# Antibody variants against a LexA repressor DNA-binding domain-containing protein

Our target is a LexA repressor DNA-binding domain-containing protein from Pseudomonadota.

Target sequence: MNHMSEPRHVLQAPGFTEKQGQYLAFIHAYTLVMGRPPAEADLQRHFGVTPPSVHGMVLGLERAGLIERQPRRARSIAILVEAHELPPLRPRQDQPVKTSVTRY

Starting antibody Fv, with each chain numbered sequentially: VH: EVTLKESGPALVKPTQTLTLTCTFSGFSLSSRVFAPGWIRQPPGKALEWLANIRNTDRKNYNPSLKNRLTISKDTSKNQVVLTMTNMDPVDTATYYCARIQYFGRMVWGQGTMVTVSS VL: DIQMTQSPSSLSASVGDRVTITCLASEDLINILAWYQQKPGKAPKLLIYTASYLDSGVPSRFSGSGSGTDYTLTISSLQPEDFATYYCQQGDFLSLTFGGGTKVEIK

Folding the sequences together gives this model.
């Protein structure tokens, strides 16, 4: 039985944001290529965002149940989404970016 | 197709320990994608989460009930077990087994009614 | 622990009415909020996850909105089969909290 018989991406949004989806896709791809999970610094470099912004995203992914990680252990992120539910990873320059920095 | 079947006693006396078993089919307890667990609902009242367990054996409990709850799994039987100590008539409820995934999306069992009385 | 305040606790409405149910959280949920429908004697059924995404097979008259601490479930035109109790729910693996429920009764 094919787990992809229901085309969720076509009929229903997967529920995670476009940005969350790119983080998950990057974590998955990085892990496949490098043989270990990315550190937060690798996420900063790929997405072009600040350390607090990356950490906030990582905590948000964890609260949503999209990843798990071990506190205080670098490179411990594991995705909790099946690979076939992930969006295609976009090139670095095409990543979704919120340019509003009016966080007061 | 995912199915969840609760089993356990329908009647428990006050102070006794309740043991409930959930048998899953259609997914493996070895999967890191899911966190099977338990939710209860007293008659006419709101839903209350009790506990869940991860494939890594990490356990999460409702803080107000933590001292009374133990959750465990048997991966070879595809079962999750909840024990709740010192049962009281206020614990009378329907107990649901659930499979939890990201965003709090759940698949629920039919539930099993547990009555606590003398 | 996150507190969830759901209102109203009950309401009466006629078929065809627009129904709005609200859920207030004690802290930012980052849109990680679901809505469940429960009919008497049945297990809850997922309607909406991530604040605004309809689960497969849910009628389009249901919609979710909100962000931060304030979330809303709307039924745009109430149908007889929508007579049920509705719950908001936050969390996933680490902790789950349900709202107190809203019983929707048909006048």
């Amino acid at each position: 039985m094919n787990h992809m018989s229901e085309p969720r991406h076509v009929l229903q949004a997967p529920g995670f944001t476009e940005k969350q989806g790119q983080y998950l896709a990057f974590i998955h791809a990085y892990t496949l290529v490098m043989g270990r999970p990315p550190a937060e610094a690798d996420l900063q470099r790929h997405f072009g965002v600040t350390p607090p912004s990356v950490h906030g995203m990582v905590l948000g992914l964890e609260r949503a149940g999209l990843i798990e990680r071990q506190p205080r252990r670098a490179r411990s992120i594991a995705i909790l989404v099946e690979a076939h539910e992930l969006p295609p990873l976009r090139p670095r320059q095409d990543q979704p970016v919120k340019t509003s920095v009016t966080r007061y | 197709e995912v199915t969840l079947k609760e089993s356990g006693p329908a009647l428990v006396k006050p102070t006794q320990t309740l043991t409930l078993t959930c048998t899953f089919s259609g997914f493996s307890l070895s999967s890191r994608v899911f966190a099977p667990g338990w939710i209860r609902q007293p008659p006419g009242k709101a839903l209350e989460w009790l506990a869940n367990i991860r494939n890594t054996d990490r356990k999460n409990y409702n803080p107000s009930l933590k001292n009374r709850l133990t959750i465990s799994k048997d991966t070879s039987k595809n079962q999750v077990v909840l024990t709740m100590t010192n049962m009281d008539p206020v614990d009378t409820a329907t107990y649901y087994c659930a499979r939890i995934q990201y965003f709090g999306r759940m698949v629920w069992g039919q539930g099993t009614m547990v009555t606590v009385s003398s | 622990d996150i507190q969830m305040t759901q209102s109203p606790s009950s309401l009466s409405a006629s078929v065809g009415d627009r129904v709005t149910i609200t859920c207030l959280a004690s802290e930012d949920l980052i849109n990680i909020l679901a809505w469940y429908q429960q009919k008497p004697g049945k297990a809850p059924k997922l309607l909406i996850y991530t604040a605004s995404y309809l689960d497969s097979g849910v009628p389009s008259r249901f919609s979710g909105s909100g962000s931060g601490t304030d979330y809303t479930l709307t039924i745009s035109s109430l149908q007889p089969e929508d007579f049920a109790t509705y719950y908001c729910q936050q969390g996933d693996f680490l902790s789950l909290t349900f709202g107190g429920g809203t019983k929707v009764e048909i006048k």

Every structure and binding outcome here comes from a computed interface, with no experiment behind it.

## Heavy-chain Y102D

We begin in CDR-H3, where aspartate replaces Tyr102, which rests against target Gly65, Leu66 and Val81 and hydrogen-bonds to Glu85. This variant is expected to be a much weaker binder than the start. No reliable complex emerges, plausibly because a short, charged side chain cannot cover that nonpolar patch and may repel Glu85.

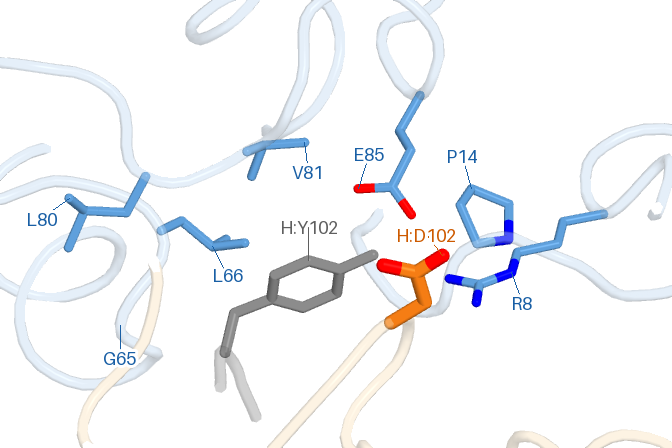
Heavy-chain Y102D overlaid on the earlier pose, with the old side chain gray, the new one orange, and target residues, including Leu66, Val81 and Glu85, blue. These views use one predicted model apiece and draw its polar contacts as dashes; a bond that most other predictions lack is treated as absent in the text.

## Light-chain L29D

Leu29, in CDR-L1, only grazes target Arg63. With aspartate here, we expect a far weaker binder, and the model cannot place the antibody reliably. So faint a contact hardly explains that; perhaps the leucine supports its own loop.

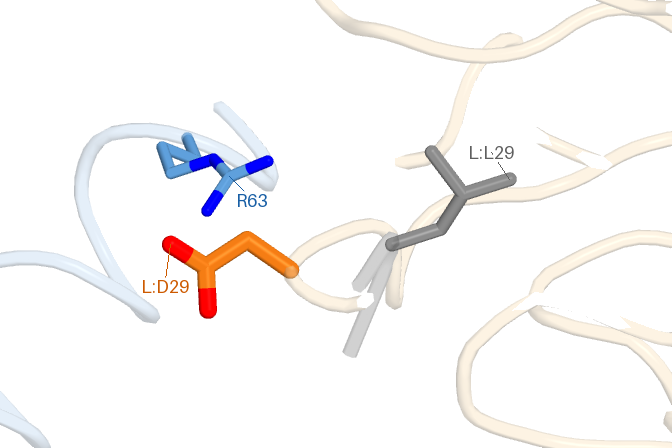
Light-chain L29D overlaid on the earlier pose, beside target Arg63.

## Heavy-chain R105P

Back in CDR-H3, proline replaces Arg105, which has no consistent contact with the target. The prediction is a much weaker binder, with no dependable binding mode. Proline restricts the backbone and may distort the loop.

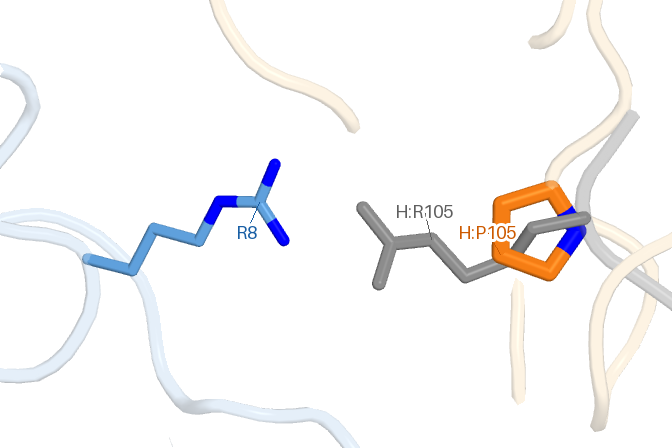
Heavy-chain R105P overlaid on the earlier pose, with target Arg8.

## Heavy-chain T56S

Now Thr56 in CDR-H2, which brushes target Glu68, becomes serine. This variant is expected to be a stronger binder and becomes the current lead. Serine keeps the hydroxyl and drops a methyl group, but it too only brushes Glu68, so the contacts leave the gain unexplained.

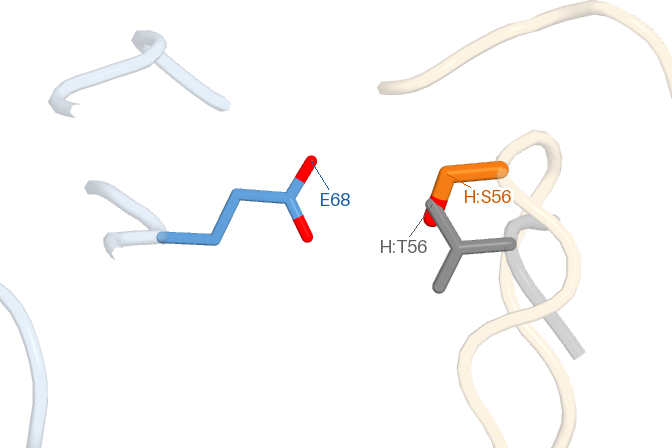
Heavy-chain T56S beside target Glu68.

## Light-chain Y49F and Y53N

Framework Tyr49, lying against target Pro14, becomes phenylalanine, while CDR-L2 Tyr53, covering target Leu11, Ala13, Pro14 and Gly15, becomes asparagine. Together they are expected to make a stronger binder, and both join the current lead. Phe49 now skims target Gln12 through Gly15, and Asn53 just reaches Gly15. Lighter contact does not obviously explain the gain, and we cannot credit either mutation alone.

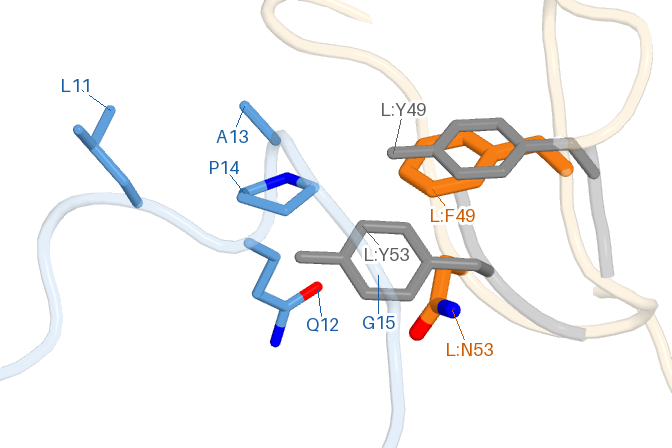
Light-chain Y49F and Y53N with target Leu11 through Gly15.

## Heavy-chain R54K

Arg54 in CDR-H2 forms a salt bridge with target Glu68 and leans on Leu80. What does lysine do here? We expect a binder of about equal strength, so the current lead stands. Lysine only grazes Glu68, but keeping a positive charge nearby may be enough.

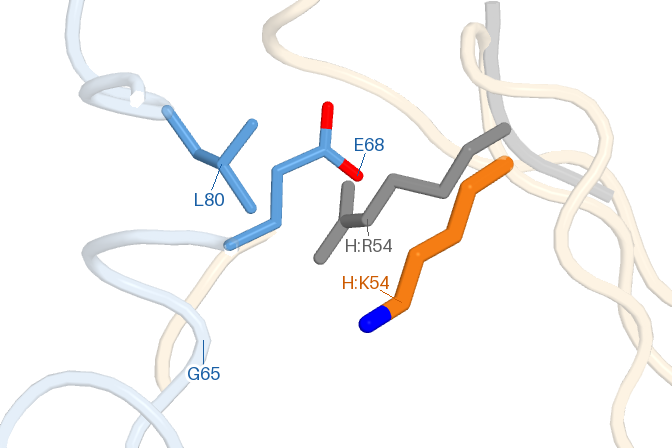
Heavy-chain R54K with target Gly65, Glu68 and Leu80.

## Heavy-chain S56K

In the same loop, lysine replaces Ser56, which lightly touches target Glu68. Predicted binding is essentially unchanged, and serine stays. Lys56 finds no lasting partner, while heavy-chain Arg58 gains a salt bridge to Glu68. The lysine may simply face solvent.

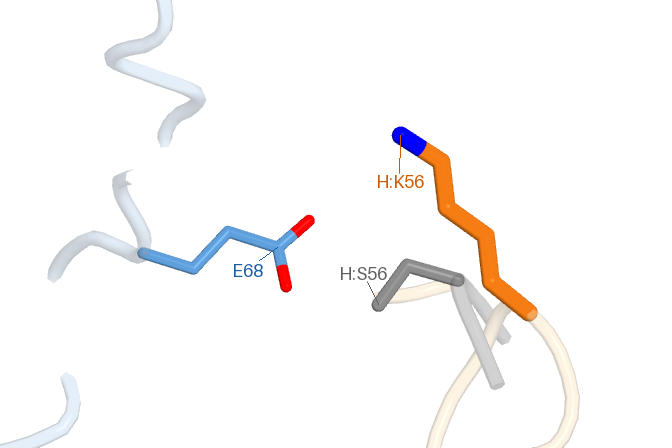
Heavy-chain S56K with target Glu68.

## Heavy-chain S56E

Next comes the opposite charge, as glutamate replaces that same serine at the edge of target Glu68. The variant is expected to be neither a stronger nor a weaker binder, and is not kept. Glu56 makes no regular contact. Heavy-chain Arg58 again pairs with Glu68, light-chain Phe49 and Leu54 engage target Gln12, and heavy-chain Arg32 leaves target Leu80. Tolerance of either charge suggests a peripheral position.

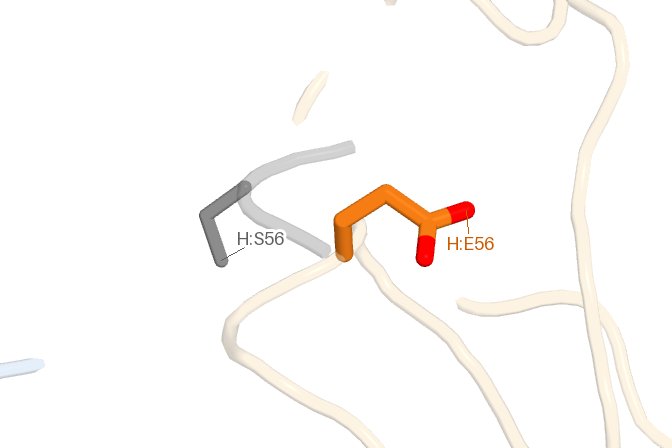
Heavy-chain S56E, with the old binder overlaid on the new pose and no target residue near enough to draw.

## Heavy-chain F103W

Phe103 in CDR-H3 nestles among target Gly15, Phe16, Ala64 and Leu66, and its backbone hydrogen-bonds to that of Ala64. Tryptophan here is expected to give a far weaker binder. No convincing complex forms, which suggests the larger ring does not fit.

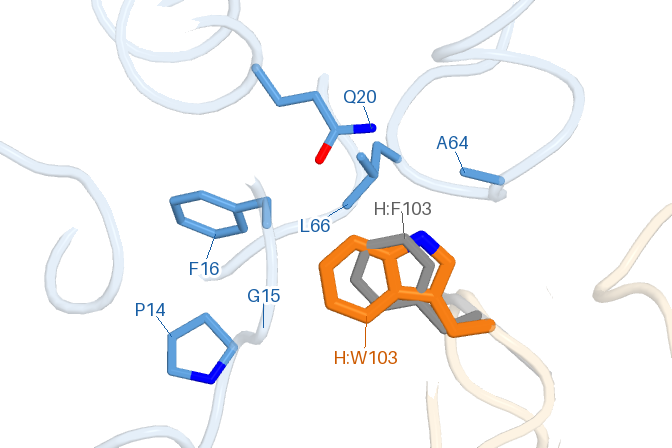
Heavy-chain F103W overlaid on the earlier pose, among target Gly15, Phe16, Ala64 and Leu66.

## Light-chain I32P

In CDR-L1, proline replaces Ile32, which presses against target Arg63 and Ala64. A much weaker binder is predicted. Pro32 loses its hold, although light-chain Asn31 reaches Ala64 and Phe49 meets target Pro14. Backbone hydrogen bonds from light-chain Asp28 to Arg63 and heavy-chain Phe103 to Ala64 disappear, so proline probably reshapes the loop and disturbs its neighbours.

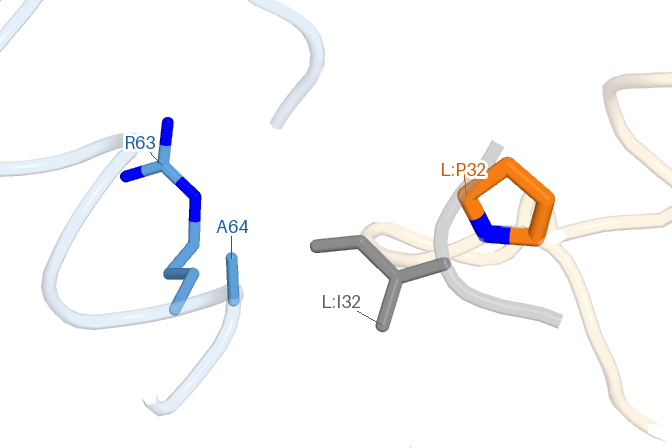
Light-chain I32P with target Arg63 and Ala64.

## Heavy-chain Y102E and light-chain L29E

Here glutamate replaces both residues. In the current lead, heavy-chain Tyr102 touches target Pro14, Gly65, Leu66 and Val81 and hydrogen-bonds to Glu85, while light-chain Leu29 grazes target Arg63. We expect a far weaker binder, and its placement is uncertain. Either mutation could be responsible, since aspartate fares badly at each position alone.

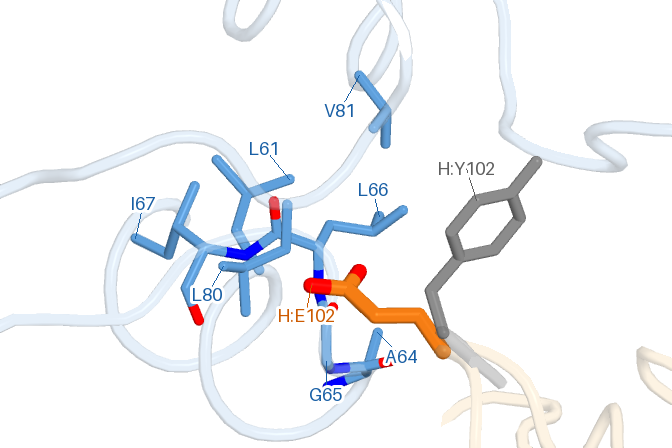
Heavy-chain Y102E overlaid on the earlier pose, near target Gly65, Leu66 and Val81.

## Heavy-chain F103N

Asparagine now takes the place of Phe103 between target Gly15, Phe16, Ala64 and Leu66. This is expected to be a much weaker binder than the current lead. The model finds no trustworthy arrangement, probably because a small polar amide cannot replace the ring's hydrophobic packing.

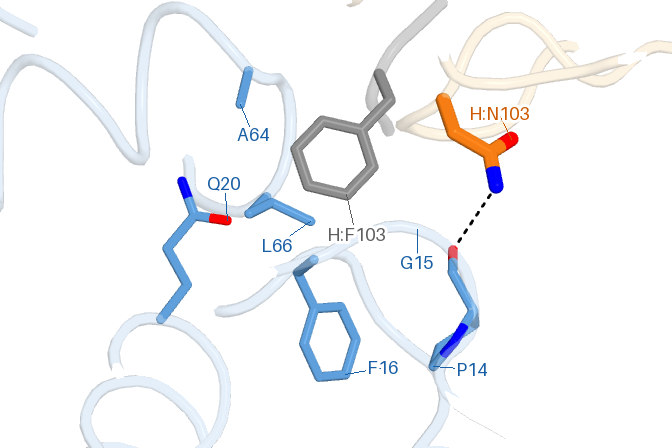
Heavy-chain F103N with target Gly15, Phe16, Ala64 and Leu66.

## Heavy-chain R54Y

We return to Arg54, the partner of target Glu68 and Leu80, this time with tyrosine. The expected result is a far weaker binder, without a well-defined complex. Since lysine is tolerated, the likely trouble is the lost charge, the rigid ring, or both.

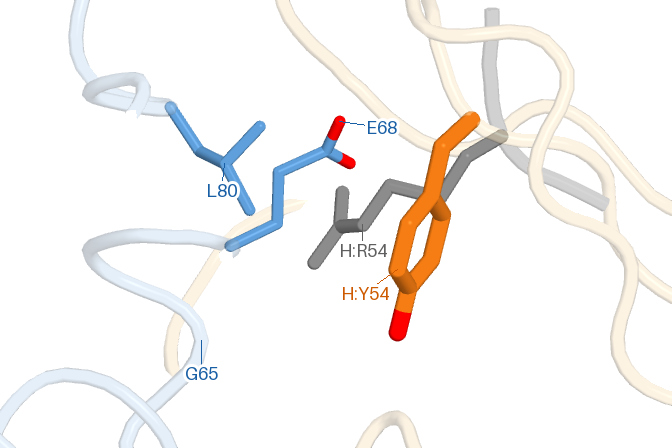
Heavy-chain R54Y with target Gly65, Glu68 and Leu80.

## Heavy-chain F103H

Histidine puts a smaller, polar ring where Phe103 meets target Gly15, Phe16, Ala64 and Leu66. We expect a much weaker binder. His103 hydrogen-bonds to the Ala64 backbone but loses the packing, and the antibody shifts. Heavy-chain Tyr102 loses its hydrogen bond to target Glu85, and new salt bridges elsewhere apparently cannot compensate.

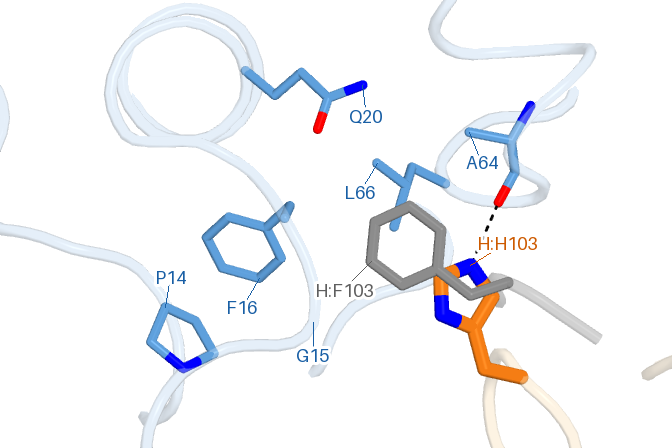
Heavy-chain F103H with target Phe16, Ala64 and Leu66.

## Heavy-chain R32K and F103Y

Arg32 in CDR-H1, resting on target Leu80, becomes lysine, and Phe103, in its niche by target Phe16 and Leu66, becomes tyrosine. The pair is expected to yield a far weaker binder. Lys32 scarcely reaches Leu80. Tyr103 adds hydrogen bonds to target Gln20 and the Gly15 backbone but loses Leu66. Burying a hydroxyl may be costly, though we cannot separate the two mutations.

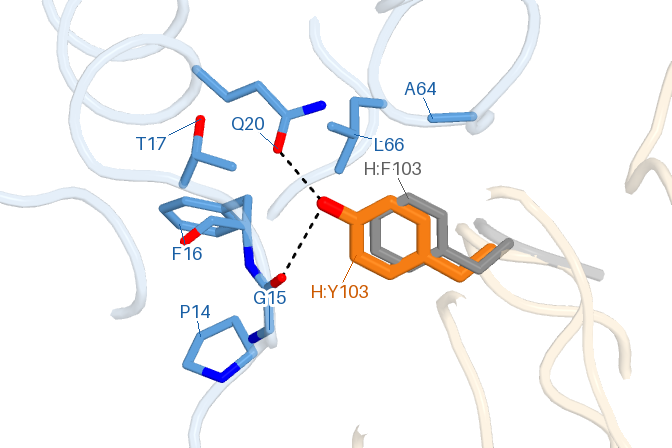
Heavy-chain F103Y with target Gly15, Phe16, Gln20 and Leu66.

## Heavy-chain Y102H

Now histidine replaces Tyr102, which spans target Pro14, Gly65, Leu66, Val81 and Glu85. A much weaker binder is the prediction. His102 retains Gly65, Leu66 and Val81 but loses Pro14 and Glu85, which pairs with heavy-chain Arg105 instead. Heavy-chain Phe103 also loses its backbone bond to target Ala64. Tyrosine's length and hydroxyl seem to matter along with its ring.

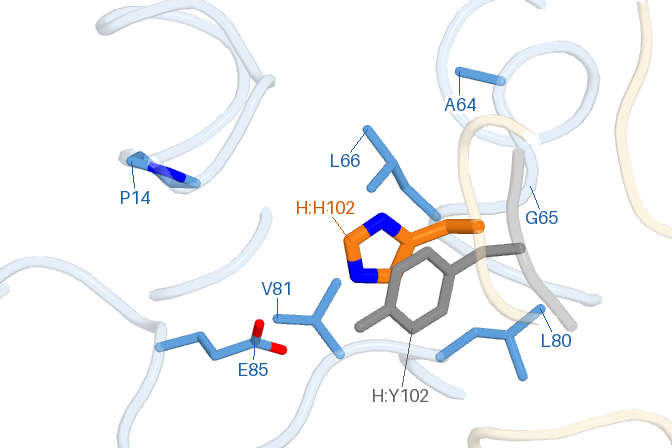
Heavy-chain Y102H with target Pro14, Leu66, Val81 and Glu85.

## Light-chain I32L

Ile32, against target Arg63 and Ala64, changes to its isomer leucine. We expect a stronger binder, and the mutation joins the current lead. Leucine touches the same residues, so the reason is uncertain. Moving the branch away from the backbone may ease the fit while keeping it hydrophobic.

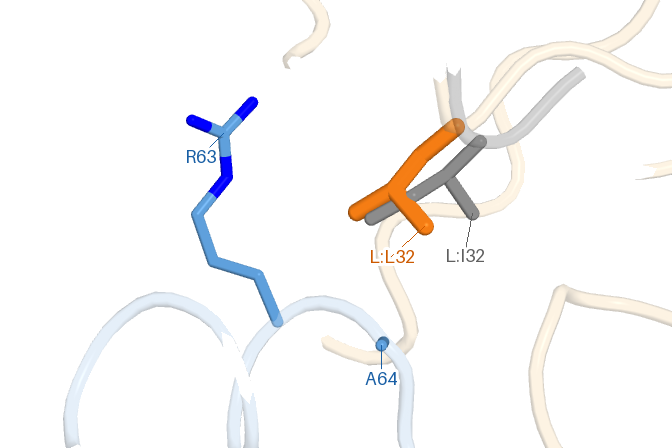
Light-chain I32L with target Arg63 and Ala64.

## Heavy-chain R105E and light-chain D92Q

Heavy-chain Arg105, now hydrogen-bonded to the backbone of target Pro14, becomes glutamate. Light-chain Asp92 in CDR-L3, salt-bridged to target Arg63, becomes glutamine. This variant is expected to be a far weaker binder and is not kept. It has no reliable bound structure. Glutamate cannot donate that hydrogen bond and glutamine cannot form the salt bridge, so either loss may contribute.

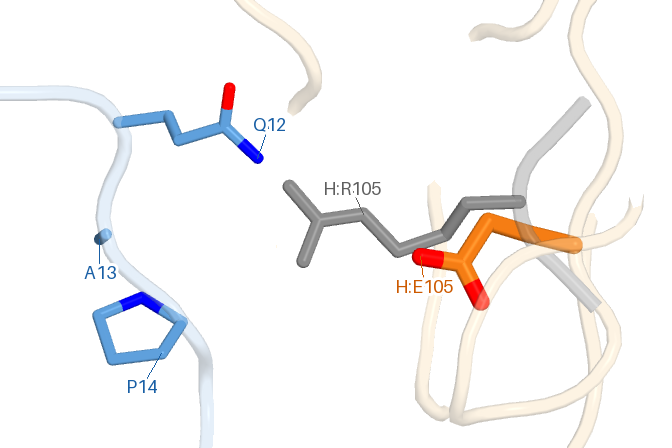
Heavy-chain R105E overlaid on the earlier pose, near target Gln12, Ala13 and Pro14.

## The resulting design

The best design carries heavy-chain T56S and light-chain I32L, Y49F and Y53N. Its interface is confidently modelled, and it is expected to be a much stronger binder than the start.

Final sequence: VH: EVTLKESGPALVKPTQTLTLTCTFSGFSLSSRVFAPGWIRQPPGKALEWLANIRNSDRKNYNPSLKNRLTISKDTSKNQVVLTMTNMDPVDTATYYCARIQYFGRMVWGQGTMVTVSS VL: DIQMTQSPSSLSASVGDRVTITCLASEDLINLLAWYQQKPGKAPKLLIFTASNLDSGVPSRFSGSGSGTDYTLTISSLQPEDFATYYCQQGDFLSLTFGGGTKVEIK

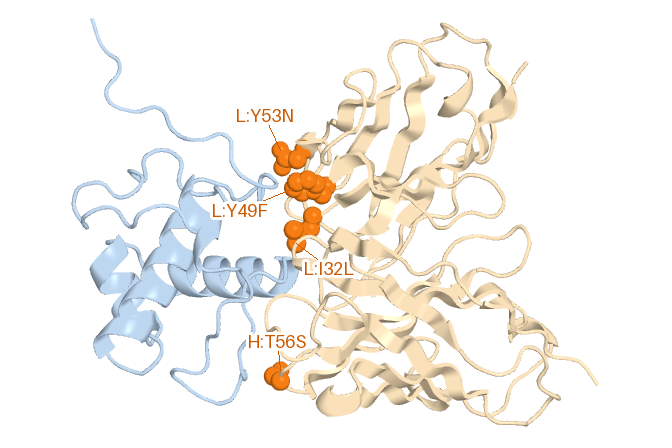
The whole final complex, with the target pale blue, the binder pale orange, and side chains that differ from the start as orange spheres.

## What this target wants

The predictions favor an aromatic core in CDR-H3. Heavy-chain position 102 suits tyrosine, which covers target Leu66 and Val81 and reaches Glu85. Position 103 suits phenylalanine, fitted among target Gly15, Phe16, Ala64 and Leu66.

Around that core, they favor a positive charge at heavy-chain 54 facing target Glu68, and serine over threonine at 56, where it hydrogen-bonds to Glu68 in the final model. Heavy-chain Arg32 and Val33 cover target Leu80. On the light chain, they favor leucine at 32 against target Arg63 and Ala64, and Phe49 with Asn53 as a pair. Light-chain Asp28, Ile30, Asp92 and Phe93 also hold Arg63, though none is tested alone.

They argue against larger or more polar replacements at heavy-chain 103, acids or histidine at 102, tyrosine at 54 and proline at 105. On the light chain, they disfavor an acid at 29 and proline at 32. Even residues that hardly meet the target deserve care, because they may shape the loops that do.